Engineer: The target is an Impact N-terminal domain-containing protein from Rhodobacterales.

Target sequence: MRQLTGIVSDRGSKYAVSGGPAASREEVDAFLKDLKRDKKFAKATHNTWAVLLPDGTPLKGDDGEAGAGMVIVRMLERAELTGQLIVVTRWYGGKHLGGDRFRHVQTCVSEWLDSFAD

Starting nanobody, numbered sequentially: QVQLVESGGGVVQPGRSLRLSCAASGSNFRIYKMGWYRQAPGKQRELVASIDIILALINYADSVKGRFTISRDNSKNTMYLQMNSLKPEDTAVYYCYAKVLFISPDGNVDAADYWGQGTQVTVSS

Predicted starting complex, target first:
Amino acid sequence: MRQLTGIVSDRGSKYAVSGGPAASREEVDAFLKDLKRDKKFAKATHNTWAVLLPDGTPLKGDDGEAGAGMVIVRMLERAELTGQLIVVTRWYGGKHLGGDRFRHVQTCVSEWLDSFAD
Amino acid sequence: QVQLVESGGGVVQPGRSLRLSCAASGSNFRIYKMGWYRQAPGKQRELVASIDIILALINYADSVKGRFTISRDNSKNTMYLQMNSLKPEDTAVYYCYAKVLFISPDGNVDAADYWGQGTQVTVSS
């Protein structure tokens, strides 16, 4: 898995992004289990995720960050990026972010993609 | 792996229009951001217009807003820059750029930036 930490820090909330191959629900579940072997991620407030399966079928999970899984789905659809699971992790910092929470999800996904370019 | 080819440049009088095209070719790639830069003699290369496909956002340099329009052919990896009301200050070599993703057979993701060789636009009386 490719993982970026410390991407966003806002009003005490901190974000990370993780991603890698997954082509079925079973592979999604295995990826999330592996991610959560690290207690820091297991105890995160949200591990929001999405993937487009090879046939284009979207799978997502908000993990308590309502609407955020769909944000990731739409970004993957625009990129036509299939078979890559993306997980945006948030540790809640004590203050609500309102609409900025979705902007930070978008930032995490964009930074994950840009991290491959050199 | 990916080649970007610009076309549509030329010499025109002030107030006229040109349309630039940028065609991307290669195998097994996806473009997630693309756009146009320009460089006039003795100046640094500057952004003209870009499409962020992931964010569904289009950006323009202030100097071209209202005159230039960037667009993309959904069925092909081709991008256009419609340049209206051209001014002598628009004289430059225009470069297409793209940020591209590759997915290897083992499912790994790579990315790279690609640039075209440039097309000259000259606006003069």
């Amino acid at each position: 898995m490719r993982q970026l930490t410390g991407i966003v820090s806002d009003r005490g909330s901190k974000y990370a992004v993780s991603g890698g191959p997954a082509a079925s629900r079973e592979e999604v579940d295995a990826f999330l289990k592996d991610l959560k072997r690290d207690k820091k991620f297991a105890k995160a407030t949200h591990n929001t995720w999405a993937v487009l399966l090879p046939d284009g079928t979207p799978l997502k999970g908000d993990d308590g960050e309502a609407g955020a899984g769909m944000v990731i789905v739409r970004m993957l659809e625009r990129a036509e990026l299939t078979g890559q699971l993306i997980v945006v992790t948030r540790w809640y910092g004590g203050k609500h972010l309102g609409g900025d929470r979705f902007r930070h999800v978008q930032t995490c996904v964009s930074e994950w993609l840009d991290s491959f370019a050199d | 792996q990916v080649q970007l080819v610009e076309s549509g440049g030329g010499v025109v009088q002030p107030g006229r229009s040109l349309r630039l095209s940028c065609a991307a070719s290669g195998s097994n790639f996806r473009i997630y951001k693309m756009g146009w830069y320009r460089q006039a003699p003795g100046k640094q290369r500057e952004l003209v217009a870009s499409i962020d496909i992931i964010l569904a956002l289009i950006n323009y340099a202030d100097s071209v807003k209202g005159r230039f329009t960037i667009s993309r052919d959904n069925s092909k990896n081709t991008m256009y820059l419609q340049m209206n009301s051209l001014k002598p200050e628009d004289t430059a070599v225009y470069y297409c750029y793209a940020k591209v993703l590759f997915i290897s057979p083992d499912g790994n993701v790579d990315a790279a930036d690609y640039w075209g060789q440039g097309t000259q636009v000259t606006v003069s009386s």

Analyst: All the structures and outcomes we discuss are computed predictions, and none is an experimental measurement.

Engineer: The first design changes the binder's valine 109 to isoleucine. In CDR3, the valine rests against the target's Gln84 and Phe116. What happens?

Analyst: Predicted affinity increases, and this becomes the current lead. Ile109 keeps both contacts and reaches the target's Trp112, so its extra carbon probably fills spare hydrophobic space. Elsewhere, binder Leu55 meets target Ser110 and framework Lys76 forms a salt bridge with target Glu80, while binder Leu101 leaves target Leu113.

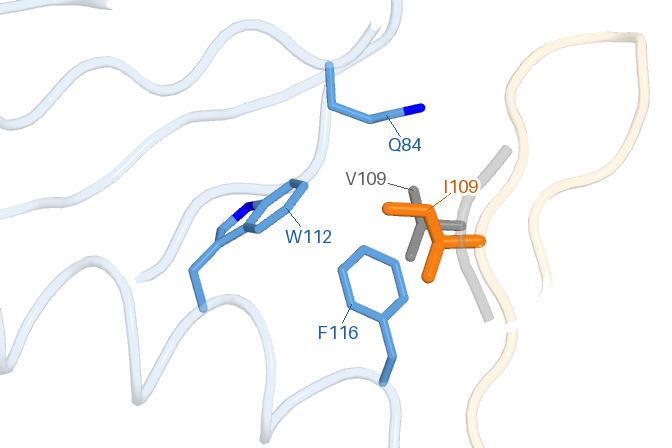
Valine 109 to isoleucine beside target Gln84, Trp112 and Phe116, with the old side chain gray, the new one orange and target residues blue. Here and below, any dashes link polar atoms that lie close in one sampled model; the text counts only contacts that most of the models share.

Engineer: In CDR1, Arg30 lies against the target's Glu80 and hydrogen-bonds to its backbone. What about arginine 30 to methionine?

Analyst: That design is predicted to bind more weakly. Methionine touches target Glu80 and Leu81 but makes no hydrogen bond. The position may prefer a polar side chain.

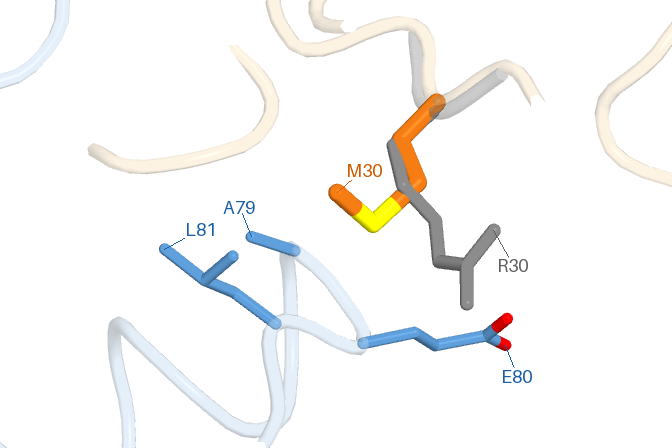
Arginine 30 to methionine, with target Ala79, Glu80 and Leu81.

Engineer: And alanine 111 to threonine? This CDR3 alanine sits against the target's Phe116 and Ala117.

Analyst: The modelled interface deteriorates sharply, and the binder can no longer be placed reliably. Threonine's branched, polar side chain probably doesn't fit so close to the target helix.

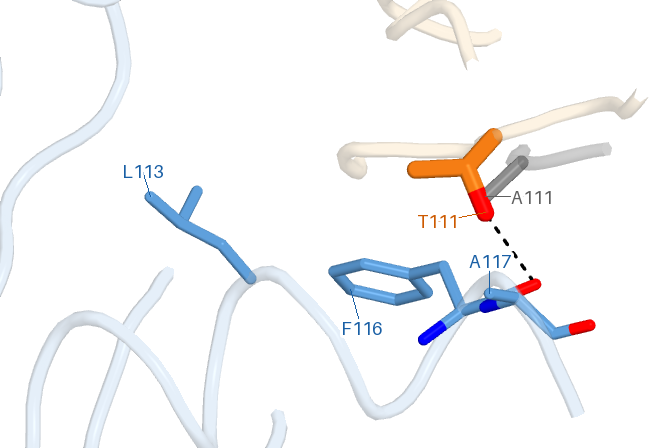
Alanine 111 to threonine, with target Leu113, Phe116 and Ala117.

Engineer: Next, alanine 56 to glutamate comes with isoleucine 109 to valine. Ala56 in CDR2 touches target Arg78, and Ile109 touches target Gln84, Trp112 and Phe116.

Analyst: Predicted affinity stays about level, so the current lead stands. Glu56 adds a salt bridge to Arg78, while Val109 gives up Trp112. A gain may be cancelling a loss, but the glutamate isn't assessed alone.

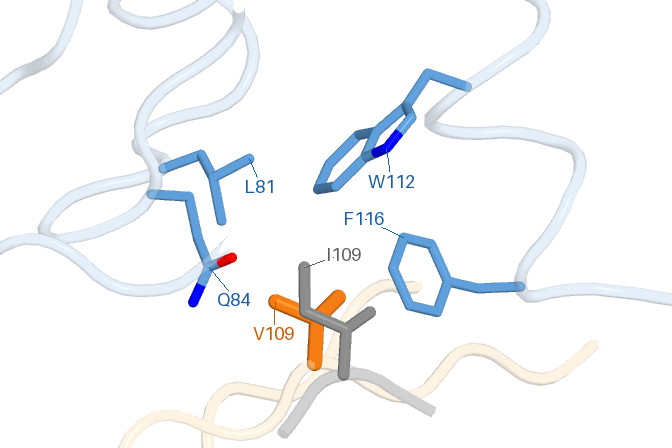
Isoleucine 109 to valine, with target Leu81, Gln84, Trp112 and Phe116.

Engineer: What does leucine 55 to arginine do? That CDR2 leucine contacts the target's Gln106 and Ser110.

Analyst: It is predicted to be harmless, though it isn't kept. The binder adopts a different pose, with Arg55 hydrogen-bonding to the backbone of target Thr82. That tells us little about whether arginine fits where the leucine sits.

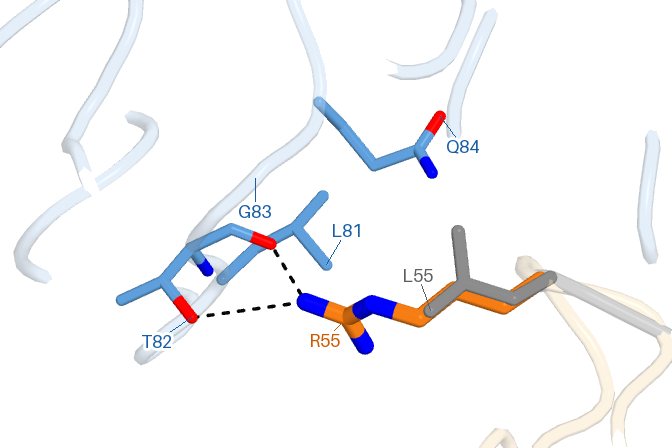
Leucine 55 to arginine, with the old binder overlaid on the new pose near target Leu81, Thr82, Gly83 and Gln84.

Engineer: How about arginine 30 to lysine, at the position that bonds to the backbone of target Glu80?

Analyst: Predicted binding hardly changes, and the current lead stays. The pose shifts, and Lys30 contacts target Asp114 and Phe116, hydrogen-bonding to their backbones. Binder Leu55 loses target Ser110, and the Lys76 salt bridge goes too. The new bonds may compensate for those losses.

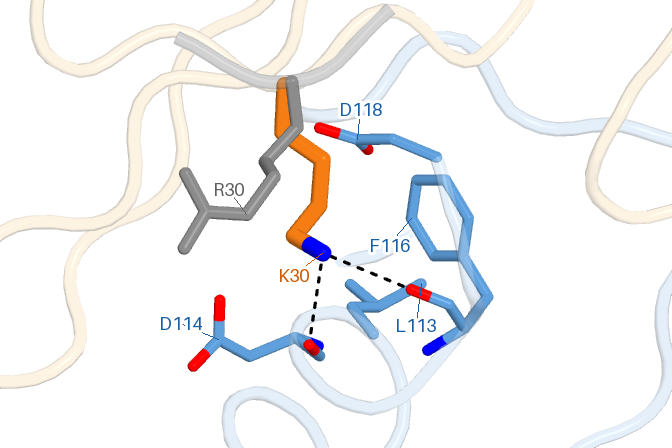
Arginine 30 to lysine, with the old binder overlaid on the new pose near target Leu113, Asp114, Phe116 and Asp118.

Engineer: Asp106 in CDR3 only grazes the target's Pro21. What comes of aspartate 106 to tryptophan?

Analyst: The modelled interface is about as good as before, so aspartate stays. Tryptophan finds no lasting contact with the target, which suggests that this position is peripheral.

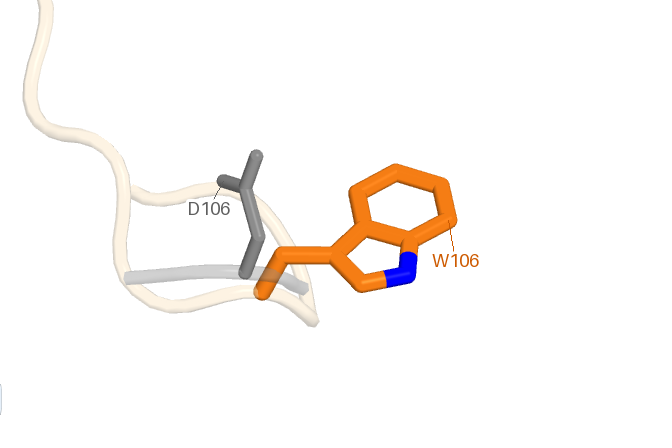
Aspartate 106 to tryptophan, with no target residue near enough to draw.

Engineer: Its neighbor Gly107 makes a backbone hydrogen bond to target Gln84. What about glycine 107 to alanine?

Analyst: The mutation is predicted to be neutral and isn't carried forward. The hydrogen bond survives, and the methyl group meets target Pro21. There seems to be room for it, but little to gain.

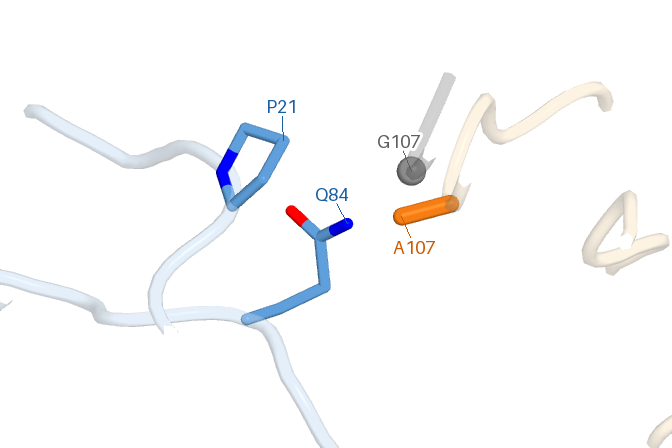
Glycine 107 to alanine, with target Pro21 and Gln84.

Engineer: Now isoleucine 54 to glutamine, in CDR2. The isoleucine nestles against target Met75, Ala79 and Leu113, and its backbone hydrogen-bonds to target Arg78.

Analyst: Predicted affinity decreases steeply, and no dependable pose emerges. The likely cause is that a polar amide is costly to bury in this hydrophobic patch.

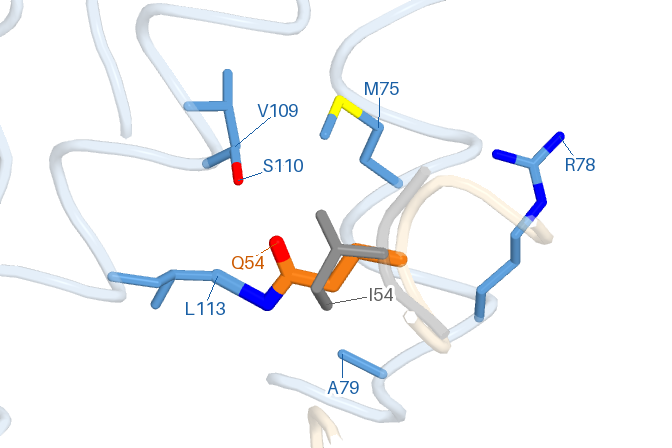
Isoleucine 54 to glutamine, with the target's Met75, Arg78, Ala79, Val109, Ser110 and Leu113.

Engineer: Another design pairs arginine 30 to asparagine with aspartate 110 to phenylalanine. Arg30 bonds to target Glu80, while Asp110 in CDR3 just brushes target Phe116.

Analyst: It is predicted to bind about as tightly as the current lead, and neither mutation is kept. Asn30 only skims target Ala79 and Glu80, and Phe110 has no stable partner. Binder Leu101 regains target Leu113, while the Lys76 salt bridge is lost. The Arg30 hydrogen bond appears dispensable, at least in this combination.

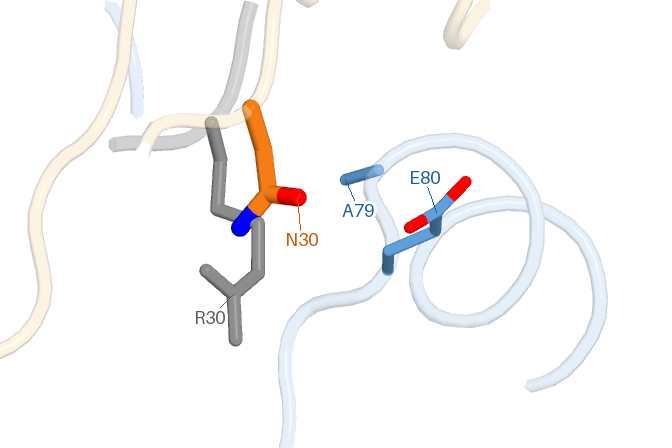
Arginine 30 to asparagine, with target Ala79 and Glu80.

Engineer: What about aspartate 106 to glutamate, where the binder has that faint contact with target Pro21?

Analyst: Predicted affinity is essentially unchanged, so the current lead remains. Glutamate carries the same charge and touches Pro21 just as lightly, despite its extra length.

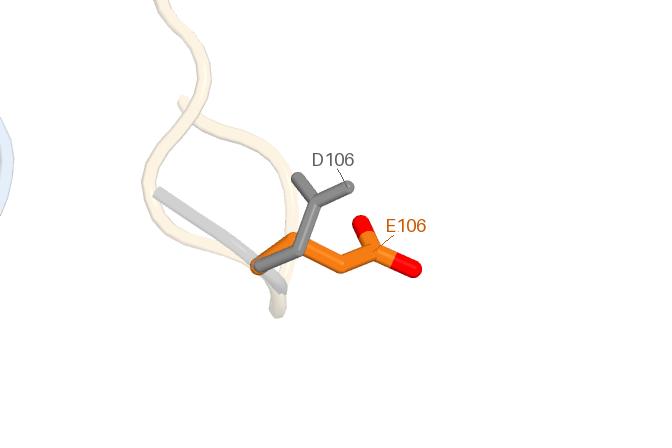
Aspartate 106 to glutamate, with no target residue close enough to show.

Engineer: Then isoleucine 54 to leucine, again replacing the side chain against target Met75, Ala79 and Leu113?

Analyst: This design is predicted to bind more tightly and becomes the current lead. On the target, Leu54 keeps Met75, Leu113 and the hydrogen bond to Arg78, and trades Ala79 for Ser110. Binder Leu55 gives up Ser110, while binder Leu101 regains Leu113. Leucine preserves the hydrophobic character that glutamine lacks, and its branching probably suits the helical surface better than isoleucine's.

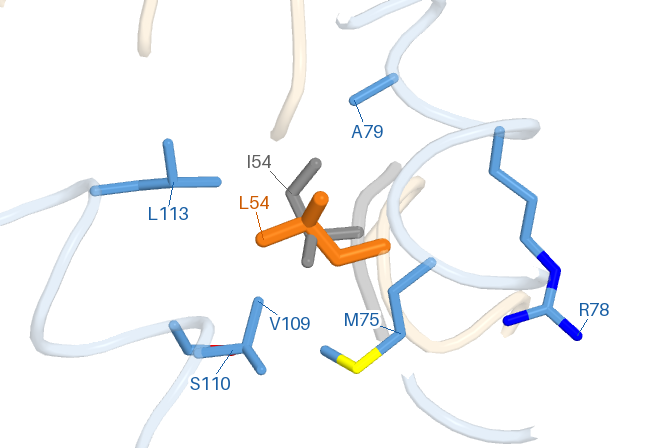
Isoleucine 54 to leucine, with the target's Met75, Arg78, Ala79, Val109, Ser110 and Leu113.

Engineer: Binder Leu55 now touches only target Gln106. How does leucine 55 to arginine fare on this background?

Analyst: Here it is predicted to be very harmful, leaving no trustworthy pose. With Ile54, the same mutation is tolerated in a different pose. Perhaps Leu54 disfavors that alternative, but the contacts don't establish why. Tolerance on one background need not transfer to another.

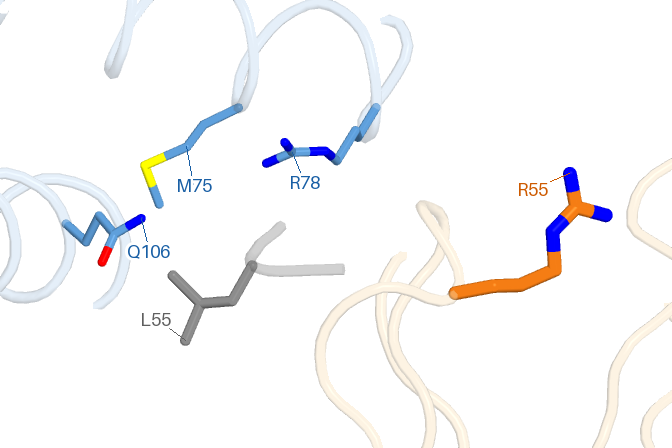
Leucine 55 to arginine, with the variant overlaid on the earlier design's pose near target Met75, Arg78 and Gln106.

Engineer: Next is tyrosine 32 to phenylalanine together with isoleucine 109 to valine. Tyr32 in CDR1 hydrogen-bonds to target Asp114, and Ile109 lies against target Gln84, Trp112 and Phe116.

Analyst: The pair is predicted to bind far more weakly. Lacking the hydroxyl, Phe32 loses the hydrogen bond and touches target Leu113, while Val109 loses Trp112. Binder Lys33 gains a salt bridge to Asp114, but Lys76 loses its own to target Glu80. Both mutations plausibly contribute, and their shares can't be separated.

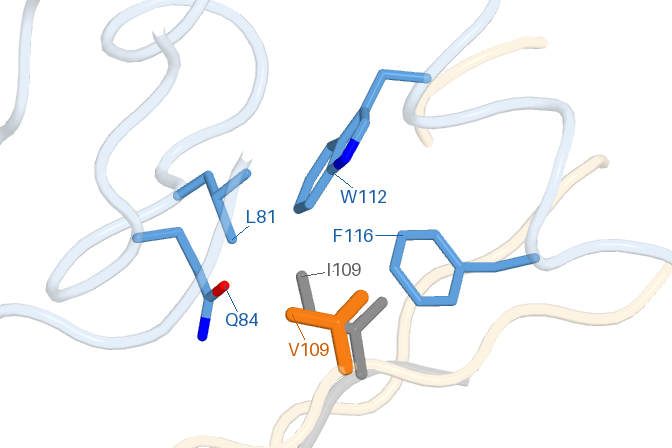
Isoleucine 109 to valine, with target Leu81, Gln84, Trp112 and Phe116.

Engineer: What about asparagine 108 to tryptophan with aspartate 110 to valine? In CDR3, Asn108 has no consistent target contact, and Asp110 only brushes target Phe116.

Analyst: The modelled interface improves, and both mutations enter the current lead. Trp108 spreads across the target's Met1, Arg2, Gly20, Pro21 and Phe116, while Val110 makes no lasting contact. Binder Leu101 and Ile109 take over from Ile103 against target Leu81. The broad indole ring covering more surface is a plausible explanation, but the gain belongs to the pair.

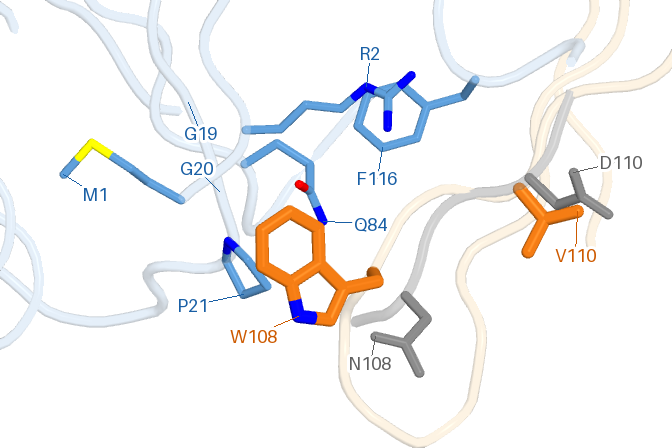
Asparagine 108 to tryptophan and aspartate 110 to valine, with target Met1, Arg2, Gly19, Gly20, Pro21, Gln84 and Phe116.

Engineer: And glycine 107 to glutamate, where the binder's backbone bonds to target Gln84?

Analyst: Predicted affinity decreases greatly. Glu107 loses the hydrogen bond and scarcely reaches Gln84. Binder Trp108 loses target Arg2 and Phe116, and Leu101 loses target Leu81, although Arg30 settles against target Glu80. Since alanine is tolerated on an earlier lead, glutamate's size or charge may be what disturbs the loop.

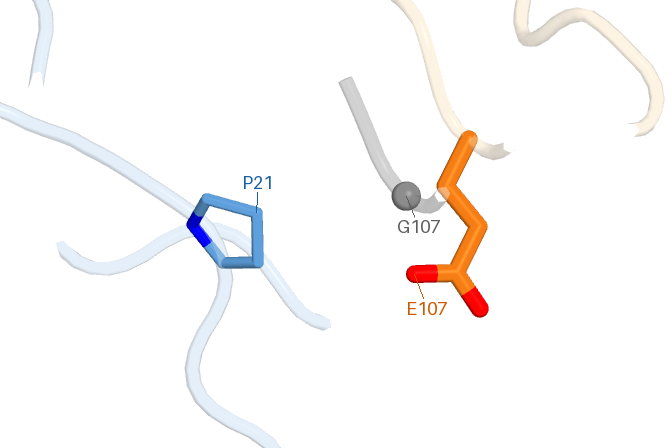
Glycine 107 to glutamate, with target Pro21.

Engineer: How about tyrosine 32 to leucine with aspartate 106 to lysine? Tyr32 bonds to target Asp114, and Asp106 grazes target Pro21.

Analyst: The modelled interface deteriorates, so the current lead stands. Leu32 touches target Leu113 instead of bonding to Asp114, and Lys106 still only grazes Pro21. Binder Arg30 gains packing against target Glu80, but Trp108 loses target Phe116 and Ile109 loses target Leu81. Given the tolerance at position 106, losing the tyrosine is the likelier cause, though the charge reversal could also matter.

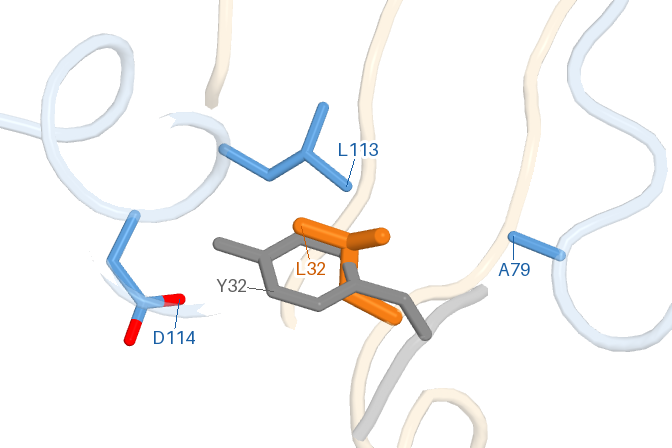
Tyrosine 32 to leucine, with target Ala79, Leu113 and Asp114.

Engineer: Which design comes out best overall?

Analyst: The one combining valine 109 to isoleucine, isoleucine 54 to leucine, asparagine 108 to tryptophan and aspartate 110 to valine. It is predicted to bind far more tightly than the starting nanobody, and its interface is modelled with confidence.

Final sequence: QVQLVESGGGVVQPGRSLRLSCAASGSNFRIYKMGWYRQAPGKQRELVASIDILLALINYADSVKGRFTISRDNSKNTMYLQMNSLKPEDTAVYYCYAKVLFISPDGWIVAADYWGQGTQVTVSS

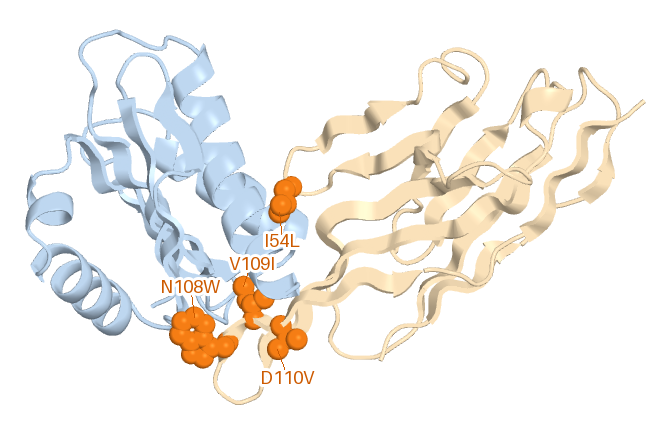
The whole final complex, with the target pale blue, the binder pale orange and side chains that differ from the start as orange spheres.

Engineer: So what does this target want from a binder?

Analyst: The predictions favor well-fitted hydrophobic side chains in two areas. In CDR2, leucine at 54 suits the target's Met75, Ser110 and Leu113, with Leu55 alongside on target Gln106. In CDR3, isoleucine at 109 reaches target Trp112 and Phe116, and a small alanine at 111 fits against target Phe116 and Ala117. Tryptophan at 108, introduced together with valine at 110, extends the interface toward the target's N-terminus and Pro21.

Polar contacts accompany that packing. The favored design keeps Tyr32 bonded to target Asp114, the backbones of Leu54 and Gly107 bonded to target Arg78 and Gln84 respectively, and Lys76 paired with target Glu80. Binder position 30 appears to accept other polar residues, while changes at 106 offer little.

The predictions argue against glutamine at 54, threonine at 111, glutamate at 107, methionine at 30, and arginine at 55 beside Leu54. They also favor keeping Tyr32, although that evidence comes only from paired mutations.